Binder variants against a Spirosomataceae DUF86 domain-containing protein

Target, a DUF86 domain-containing protein from Spirosomataceae: MSENKSRDLLPLLVMLESVEKILLYAKGFQTAKDFLWAEDQLRFNASLLLLSNVGENAGKISESTRTVYPTFPWKQVRGLRNRIAHDYTGIDFEMVFDIIQNHIPPLKTAIEVIVKEGLGNGFFDKNECEAAQNSLFYRHIDFKRLM

Starting minibinder: SDLTFSEYVAAAMLSKNPDVRQLGAMVFARGWKKANIGLGLYDGDDDEEVTEEELKAFKEEMRQKLKAALQ

Co-folded model of the target and the binder:
């Protein structure tokens, strides 16, 4: 029974965990420059790696899920990985901060909707979600919003 | 009482009204497209340029549109 569930739940949860960390690390910053330089660029560099991880995991999402959510910007989200990997010294930190402040929060909501709907209609395995809830690797996810 | 761009997008995507949900999803997707273009990540549309000022104007226009739709 559970063997017929989509394998996309865990990539989606990795994306969600990464997004939660990005929002945590950027919390309270008013300017891109302050965020860039805080703690010797620690938060900025961690957020870049997490954005790359979001993009990597968006690339793992199967066609079956993408077909159900065609308006979700799969291509654009996946593209974050390529930009960061190929142009670190030329990356526009003002635009990175804008993405974090304005486009990551709706991304969080969109992922939560996909996960909640997929768990509710049996597309995703609830046992896999419960195991993730008990894991330290997903500690920043608000699982109440997924149920 | 007045929400940010990101807050209105999220609220629209969670609306019980399917037309508002679709509008929210479209604004969400278009926001990511414009942010990619502004960051230098084109999605194959080479004739579009997005400056910081244009992105700001897009977000304010969309914020007002979503606010109206959620009333």
């Amino acid at each position: 029974m559970s063997e017929n569930k989509s394998r996309d739940l865990l990539p989606l949860l990795v994306m969600l965990e990464s997004v939660e960390k990005i929002l945590l690390y950027a919390k309270g910053f008013q300017t891109a420059k302050d965020f860039l330089w805080a703690e010797d660029q620690l938060r900025f560099n961690a957020s870049l790696l997490l954005l790359s991880n979001v993009g990597e995991n968006a690339g793992k999402i199967s066609e079956s899920t993408r077909t159900v959510y065609p308006t979700f910007p799969w291509k654009q989200v996946r593209g974050l990985r390529n930009r960061i990997a190929h142009d670190y010294t030329g990356i526009d930190f003002e635009m990175v901060f804008d993405i974090i402040q304005n486009h990551i929060p709706p991304l969080k909501t969109a992922i939560e909707v996909i996960v909640k709907e997929g768990l509710g209609n049996g597309f995703f395995d609830k046992n896999e979600c419960e195991a993730a809830q008990n894991s330290l690797f997903y500690r920043h996810i608000d699982f109440k919003r997924l149920m | 009482s007045d929400l940010t761009f990101s807050e209105y997008v999220a609220a629209a995507m969670l609306s019980k009204n399917p037309d508002v949900r679709q509008l929210g999803a479209m604004v969400f997707a278009r926001g990511w497209k414009k942010a990619n273009i502004g960051l230098g990540l084109y999605d194959g549309d080479d004739d579009e340029e997005v400056t910081e000022e244009e992105l700001k104007a897009f977000k304010e226009e969309m914020r007002q549109k979503l606010k109206a739709a959620l009333q």

All structures and binding effects described here were predicted by computation, and none was measured in a laboratory.

Candidate 1 made two swaps in the binder, Asp43→Ser and Lys59→Gln, and was predicted to bind much more weakly than the starting design. Lys59, on helix 3, had formed a salt bridge with the target's Asp98 and rested against its Asn102, while loop residue Asp43 only grazed the target's Lys75 and Gln76. The variant could not be placed reliably. Removing the charge at 59 seemed the likelier cause, though the swaps were not separated. The starting design remained the baseline.

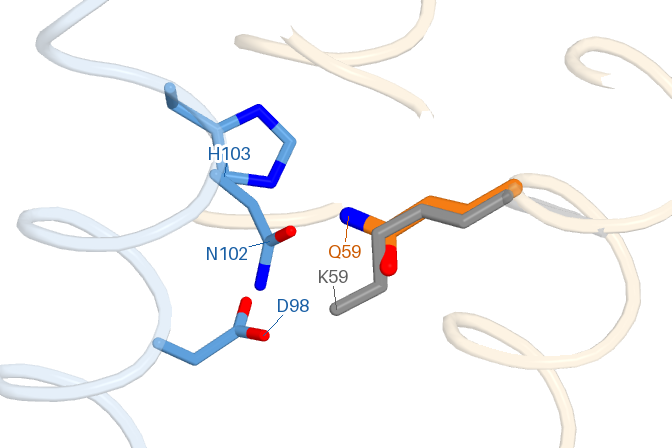
Lys59→Gln laid onto the earlier design's pose, with the old side chain gray, the new one orange, and target residues Asp98, Asn102 and His103 blue. The close-ups each come from a single predicted structure, whose polar contacts are dashed; the description keeps to bonds found in a majority of the models.

Candidate 2 combined Trp32→Tyr with Gly40→Thr, and the modelled interface deteriorated sharply. Trp32, on helix 2, had lain among the target's Pro73, Val77, Leu80, Ile104 and Leu107 and hydrogen-bonded to the backbone of its His103. Loop residue Gly40 had only brushed the target's Arg83. No dependable binding position emerged. Tyrosine's smaller ring may have filled the hydrophobic site poorly, or threonine may have strained the loop. Neither was kept.

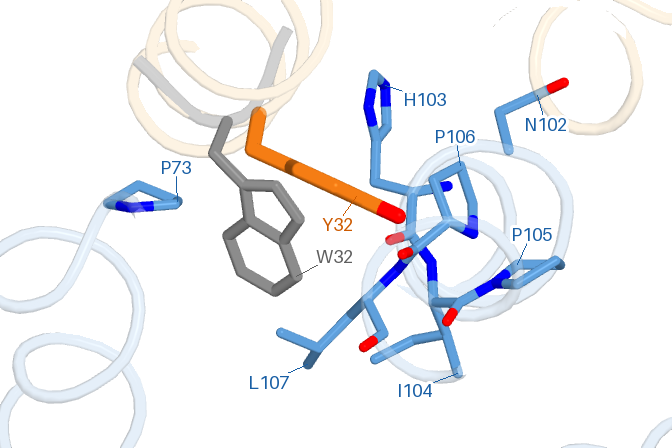
Trp32→Tyr laid onto the earlier design's pose, among target residues including Pro73, His103, Ile104 and Leu107.

Candidate 3, Ala25→Thr with Asn36→Met, gave a large predicted gain. Both positions lay on helix 2, and residue 25 skimmed the target's Thr71 before and after. Asn36 had contacted the target's Gln76 and hydrogen-bonded to its backbone, whereas Met36 reached the target's Leu80 and Ile99. Covering these nonpolar side chains plausibly outweighed the lost hydrogen bond, although a contribution from Thr25 could not be excluded. Both swaps entered the baseline.

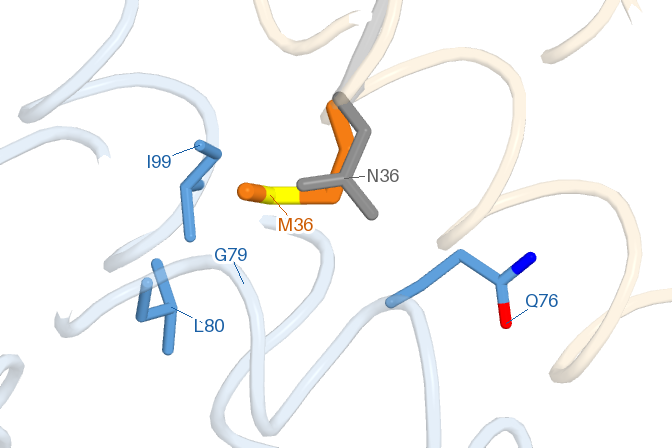
Asn36→Met with target residues Gln76, Gly79, Leu80 and Ile99.

Candidate 4, Leu39→Gln, was predicted to weaken binding greatly. On helix 2, Leu39 had sat against the target's Met95, Val96 and Ile99. Glutamine lost Val96 and gained a hydrogen bond to the backbone of the target's Asp92. The binder's Trp32 and Lys59 also lost touch with the target's Ile99 and Asn102, respectively. The new bond apparently did not repay the cost of putting an amide on a hydrophobic patch, and leucine stayed.

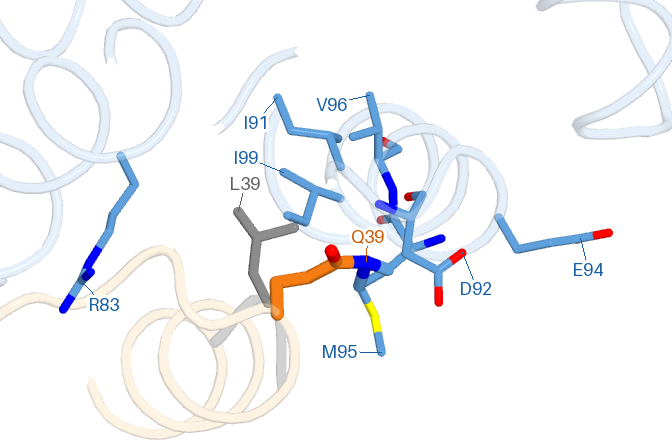
Leu39→Gln with target residues including Asp92, Met95, Val96 and Ile99.

Candidate 5 paired Met13→Glu with Leu41→Phe, for a large predicted loss. Met13, on helix 1, had covered the target's Pro106 and Thr109, and loop residue Leu41 had hardly reached its Gly79. The variant's position on the target was uncertain. A carboxylate against a proline ring could be costly, as could extra bulk in the loop. Both swaps were dropped.

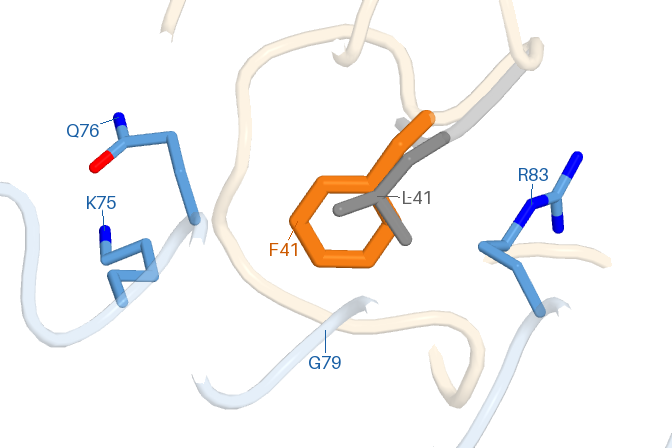
Leu41→Phe with target residues Lys75, Gln76, Gly79 and Arg83.

In candidate 6, Ser6→Leu and Lys59→Asn were predicted to destabilize the complex severely. Ser6, on helix 1, had fitted against the target's Asn102, Pro105 and Pro106, where leucine may have been too large. Asparagine at 59 could not preserve the salt bridge to the target's Asp98. With two swaps and no trustworthy structure, the cause remained open, and the baseline was unchanged.

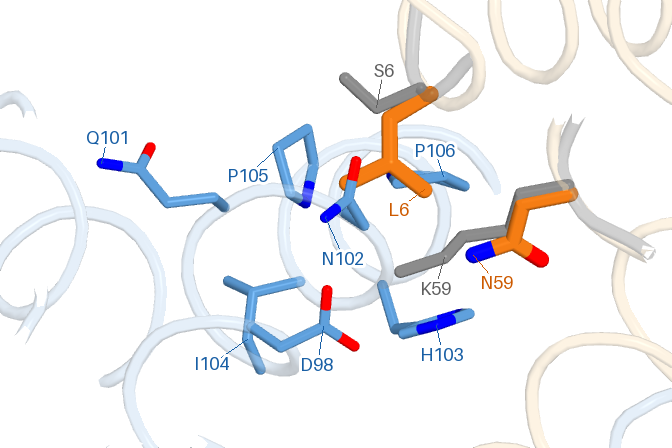
Ser6→Leu and Lys59→Asn laid onto the earlier design's pose, near target residues including Asp98, Asn102, Pro105 and Pro106.

Candidate 7 carried Phe28→Ile and Leu55→Phe and was predicted to bind far more weakly. Phe28, on helix 2, had spanned the target's Phe72, Pro73, Pro106, Leu107 and Ala110, while Leu55, on helix 3, made only glancing contact with its Met95 and Asp98. The variant found no convincing placement. Losing the broad ring at 28 was the more obvious suspect, but it was not isolated here. The pair was set aside.

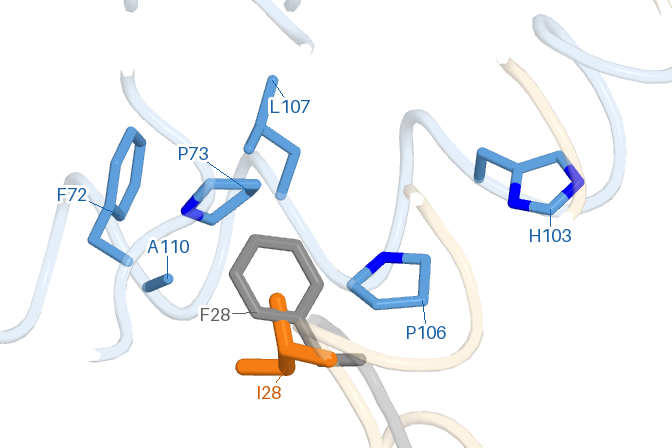
Phe28→Ile with target residues including Phe72, Pro73, Pro106, Leu107 and Ala110.

With Phe5→Ile and Gly44→Pro in candidate 8, the modelled interface deteriorated greatly. Phe5, on helix 1, had leaned on the target's His103, and Gly44 had no lasting target contact. New contacts could not be read with confidence. Isoleucine may have given up a favorable contact between rings, or proline may have forced the loop into another shape. Neither was carried forward.

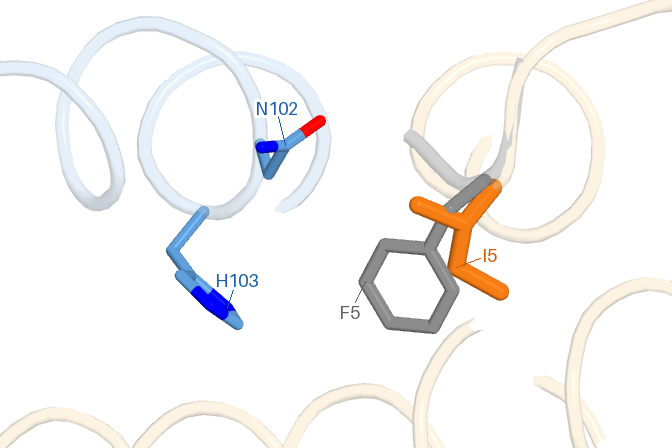
Phe5→Ile with target residues Asn102 and His103.

Candidate 9, Lys33→Leu with Lys59→Leu, produced a large predicted loss. On helix 2, Lys33 had lain along the target's Gln76, which Leu33 scarcely reached. Leu59 held no steady contact, giving up the target's Asp98 and Asn102. The binder's Phe5 and Ala10 also came away from the target's His103 and Thr109. The lysines were retained. Together with candidates 1 and 6, this suggested that the salt bridge mattered, although Lys59 was never changed alone.

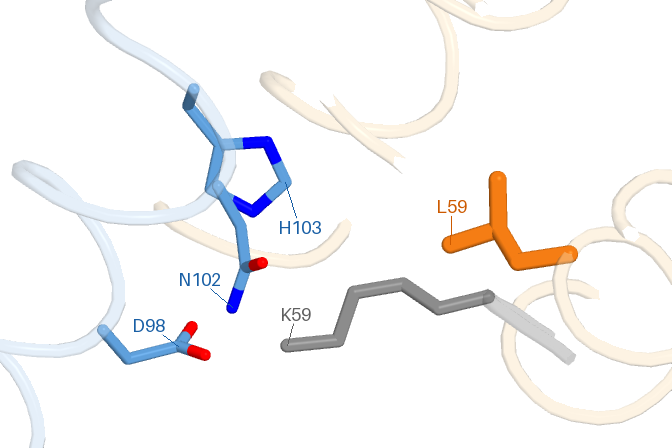
Lys59→Leu with target residues Asp98, Asn102 and His103.

Candidate 10 made the single swap Phe28→Met, which was predicted to weaken binding substantially. Methionine still met the target's Pro73 and Pro106 but missed its Phe72, Leu107 and Ala110, and the binder's Ala10 lost the target's Thr109. Hydrophobicity alone seemed insufficient at this site. A need for a wide, flat ring would also fit the isoleucine result in candidate 7. Phe28 stayed.

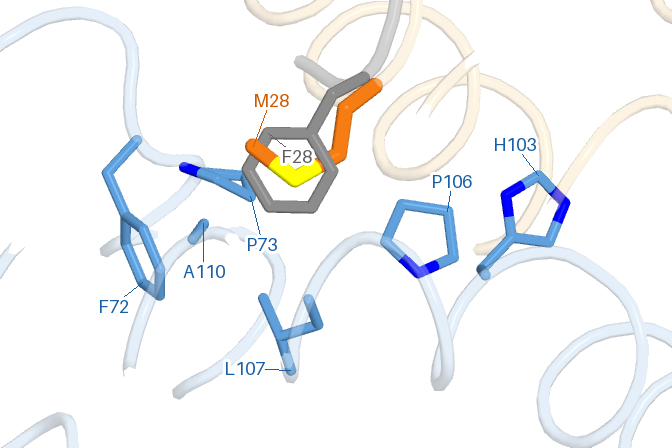
Phe28→Met with target residues including Phe72, Pro73, Pro106, Leu107 and Ala110.

Candidate 11 joined Gly31→Asp to Glu52→Asn and was predicted to bind much more weakly. Gly31, on helix 2, had just touched the target's His103, and Glu52, on helix 3, had sat near the like charge of its Glu94. No reliable complex was obtained. Since asparagine should have eased that repulsion, crowding by a charged side chain at 31 was the more plausible explanation, though unproven. The baseline kept neither swap.

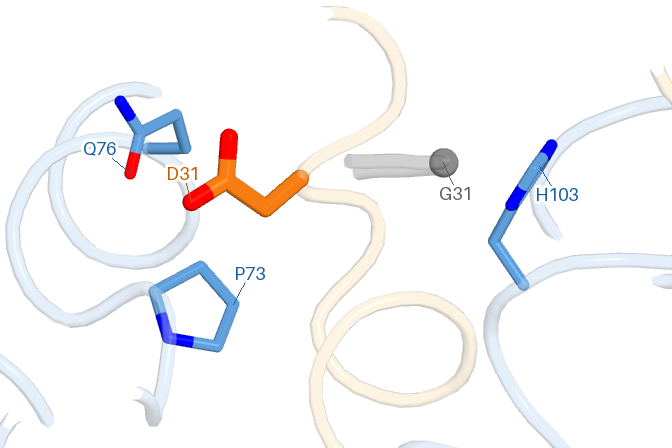
Gly31→Asp laid onto the earlier design's pose, with target residues Pro73, Gln76 and His103.

Candidate 12, Trp32→Leu, was predicted to destabilize the complex strongly. Leucine reached only the target's Gln76 and Val77, abandoning Pro73, Leu80, Ile99, His103, Ile104 and Leu107. The binder's Met13 and Ala35 also lost the target's Pro106 and His103. Its Met36 gained the target's Gly79, and its Leu41 backbone hydrogen-bonded to the target's Asn82, but these did not compensate. The large indole appeared necessary to span the site, and it was retained.

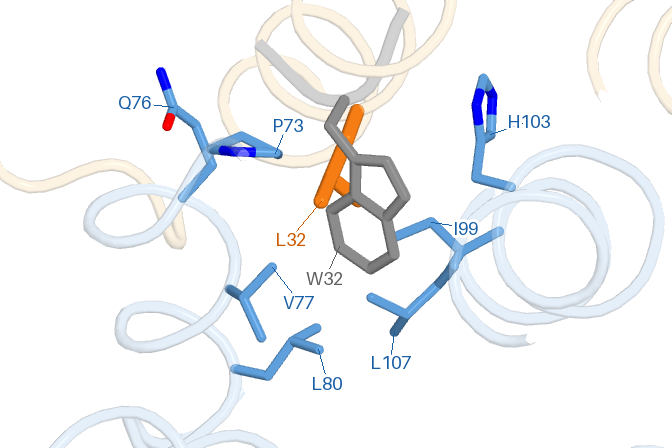
Trp32→Leu with target residues Pro73, Gln76, Val77, Leu80, Ile99, His103 and Leu107.

Candidate 13, Ala10→Gln, was predicted to bind more tightly. On helix 1, alanine had touched only the target's Thr109. Glutamine hydrogen-bonded to that residue and to the backbone of the target's Pro105, while lying against Pro105 and Pro106. Its length probably let the amide reach polar partners at the edge of the hydrophobic surface. Gln10 joined the baseline.

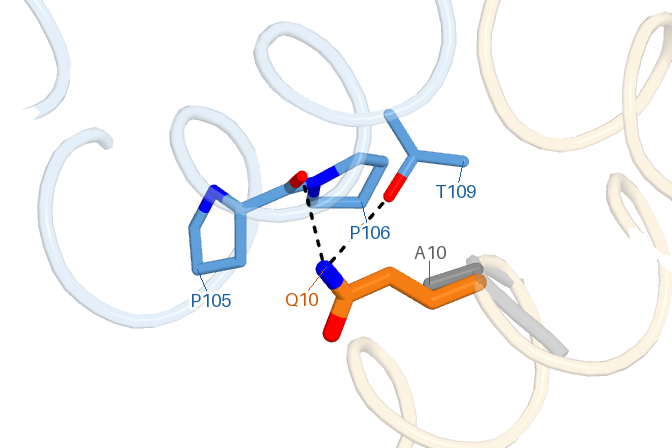
Ala10→Gln with target residues Pro105, Pro106 and Thr109.

Candidate 14 introduced Glu52→Lys, and the modelled interface improved. Glu52 had made no steady target contact in the baseline, whereas lysine formed salt bridges with the target's Asp92 and Glu94. The binder's Tyr42 lost its hydrogen bond and other contact with the target's Gln76, but matching the acidic patch with a positive charge was apparently worth more. Lys52 was carried forward.

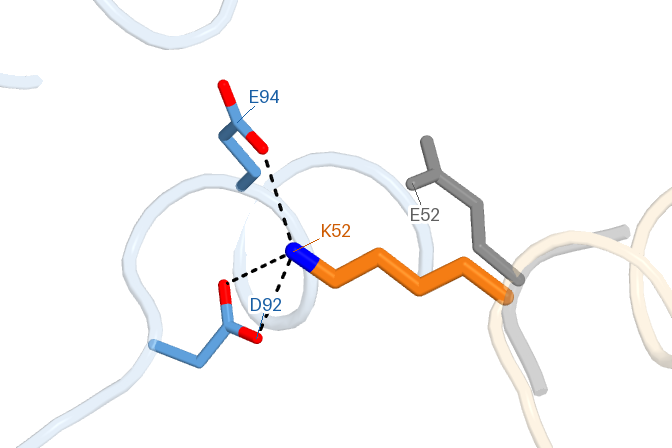
Glu52→Lys with target residues Asp92 and Glu94.

Candidate 15, Asp46→Ser, left predicted binding essentially unchanged. Neither side chain at this loop position made persistent contact with the target, which probably explained why removing the charge mattered so little. The baseline kept Asp46.

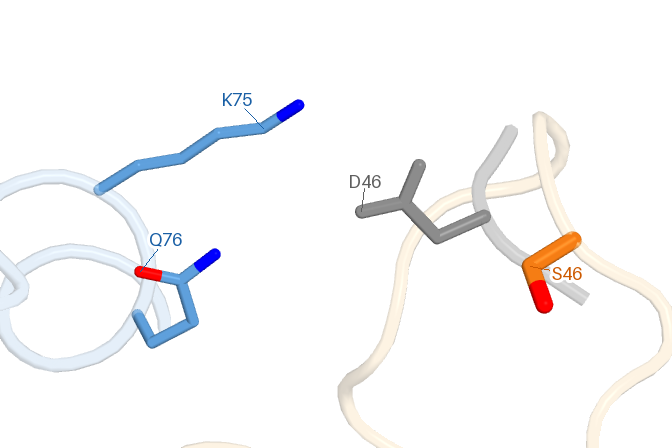
Asp46→Ser with target residues Lys75 and Gln76.

Candidate 16 combined Gln10→Tyr with Trp32→Asp, and the predicted loss was large. Gln10 had hydrogen-bonded to the target's Pro105 backbone and Thr109. Trp32 had filled the hydrophobic site and, in this baseline, bonded to the backbone of the target's Gln76. The variant had no well-defined binding position. A small, charged residue at 32 could account for that, given the leucine result, so tyrosine's own effect remained unknown. Both were discarded.

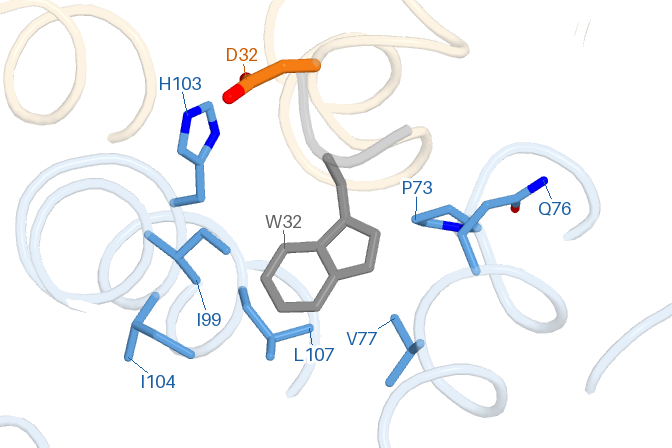
Trp32→Asp laid onto the earlier design's pose, among target residues including Pro73, Val77, Ile99, Ile104 and Leu107.

In candidate 17, Ala29→Gly was predicted to weaken binding greatly. The alanine had rested on the target's Pro73, and the glycine variant could not be positioned with confidence. That small contact hardly explained so large an effect. Glycine's flexibility may also have loosened helix 2 beside the binder's Phe28 and Trp32. Alanine stayed.

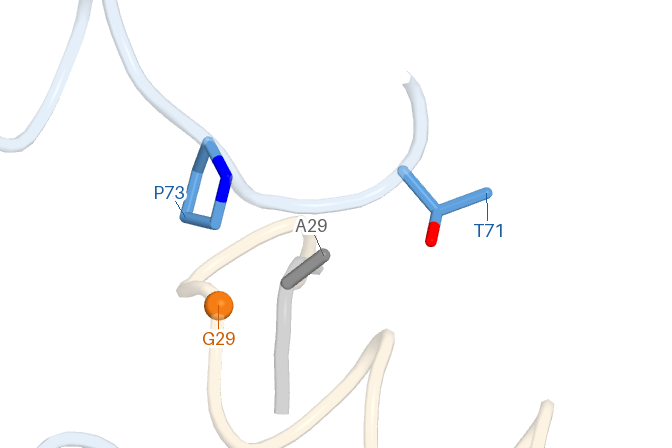
Ala29→Gly laid onto the earlier design's pose, with target residues Thr71 and Pro73.

Candidate 18, Met36→Leu, was predicted to bind far more weakly. Leucine kept the target's Gln76 and Leu80 but fell short of its Ile99. The binder's Trp32 and Lys33 both lost contact with Gln76, and the Trp32 hydrogen bond moved from that residue's backbone to the backbone of the target's His103. Asparagine had also missed Ile99, suggesting that methionine's long, unbranched reach mattered beyond its nonpolar character. Met36 was retained.

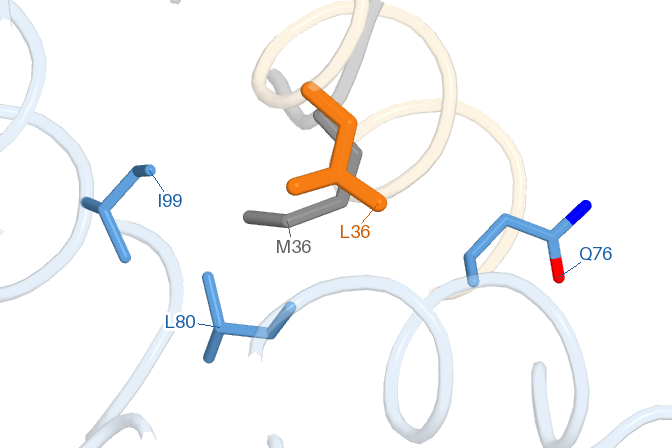
Met36→Leu with target residues Gln76, Leu80 and Ile99.

With Ala35→Pro in candidate 19, the modelled interface deteriorated severely. Ala35 had nestled against the target's Ile99 and His103, and no credible placement was found after the swap. Proline lacks the backbone hydrogen needed for helical bonding, so it probably distorted helix 2 between the binder's Trp32 and Met36. It was not adopted.

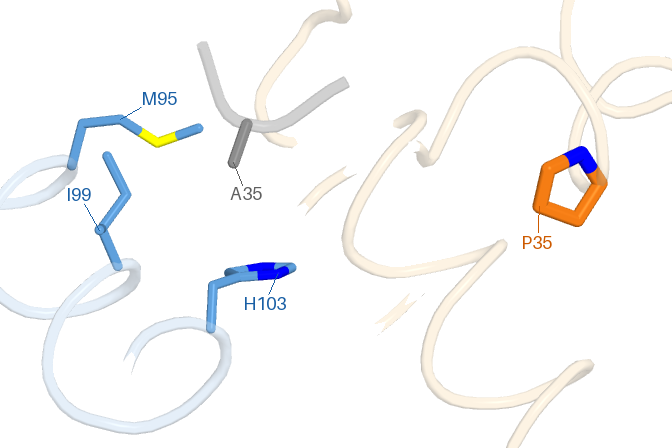
Ala35→Pro laid onto the earlier design's pose, with target residues Met95, Ile99 and His103.

The best design overall was candidate 14, which carried Ala10→Gln, Ala25→Thr, Asn36→Met and Glu52→Lys. It was predicted to bind much more tightly than the start, and its interface was modelled with confidence.

Final sequence: SDLTFSEYVQAAMLSKNPDVRQLGTMVFARGWKKAMIGLGLYDGDDDEEVTKEELKAFKEEMRQKLKAALQ

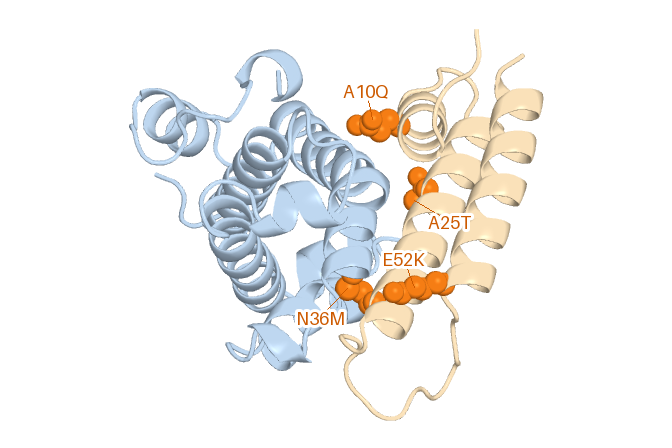
The whole final complex, with the target pale blue, the binder pale orange and the side chains that differ from the start as orange spheres.

Against this target, the predictions favored a hydrophobic core presented by binder helix 2. It comprised an aromatic Phe28 against the target's Phe72, Pro73 and Leu107, a bulky Trp32 reaching its Val77, Leu80 and Ile104, a long Met36 bridging its Leu80 and Ile99, and a nonpolar Leu39 on its Met95 and Ile99. A single swap at each of these binder positions caused a large predicted loss.

Around that core, the predictions favored polar side chains with specific partners: Gln10 for the target's Pro105 backbone and Thr109, Lys52 for its Asp92 and Glu94, and probably Lys59 for its Asp98. Alanine suited binder positions 29 and 35. Support for keeping Phe5, Met13 and small residues at 6 and 31 came only from paired swaps and was less certain. The changes to avoid, according to the predictions, were shrinking the core aromatics, shortening the reach at 36, placing polar or charged groups on the hydrophobic surface, and introducing glycine or proline in place of the helix 2 alanines at the interface.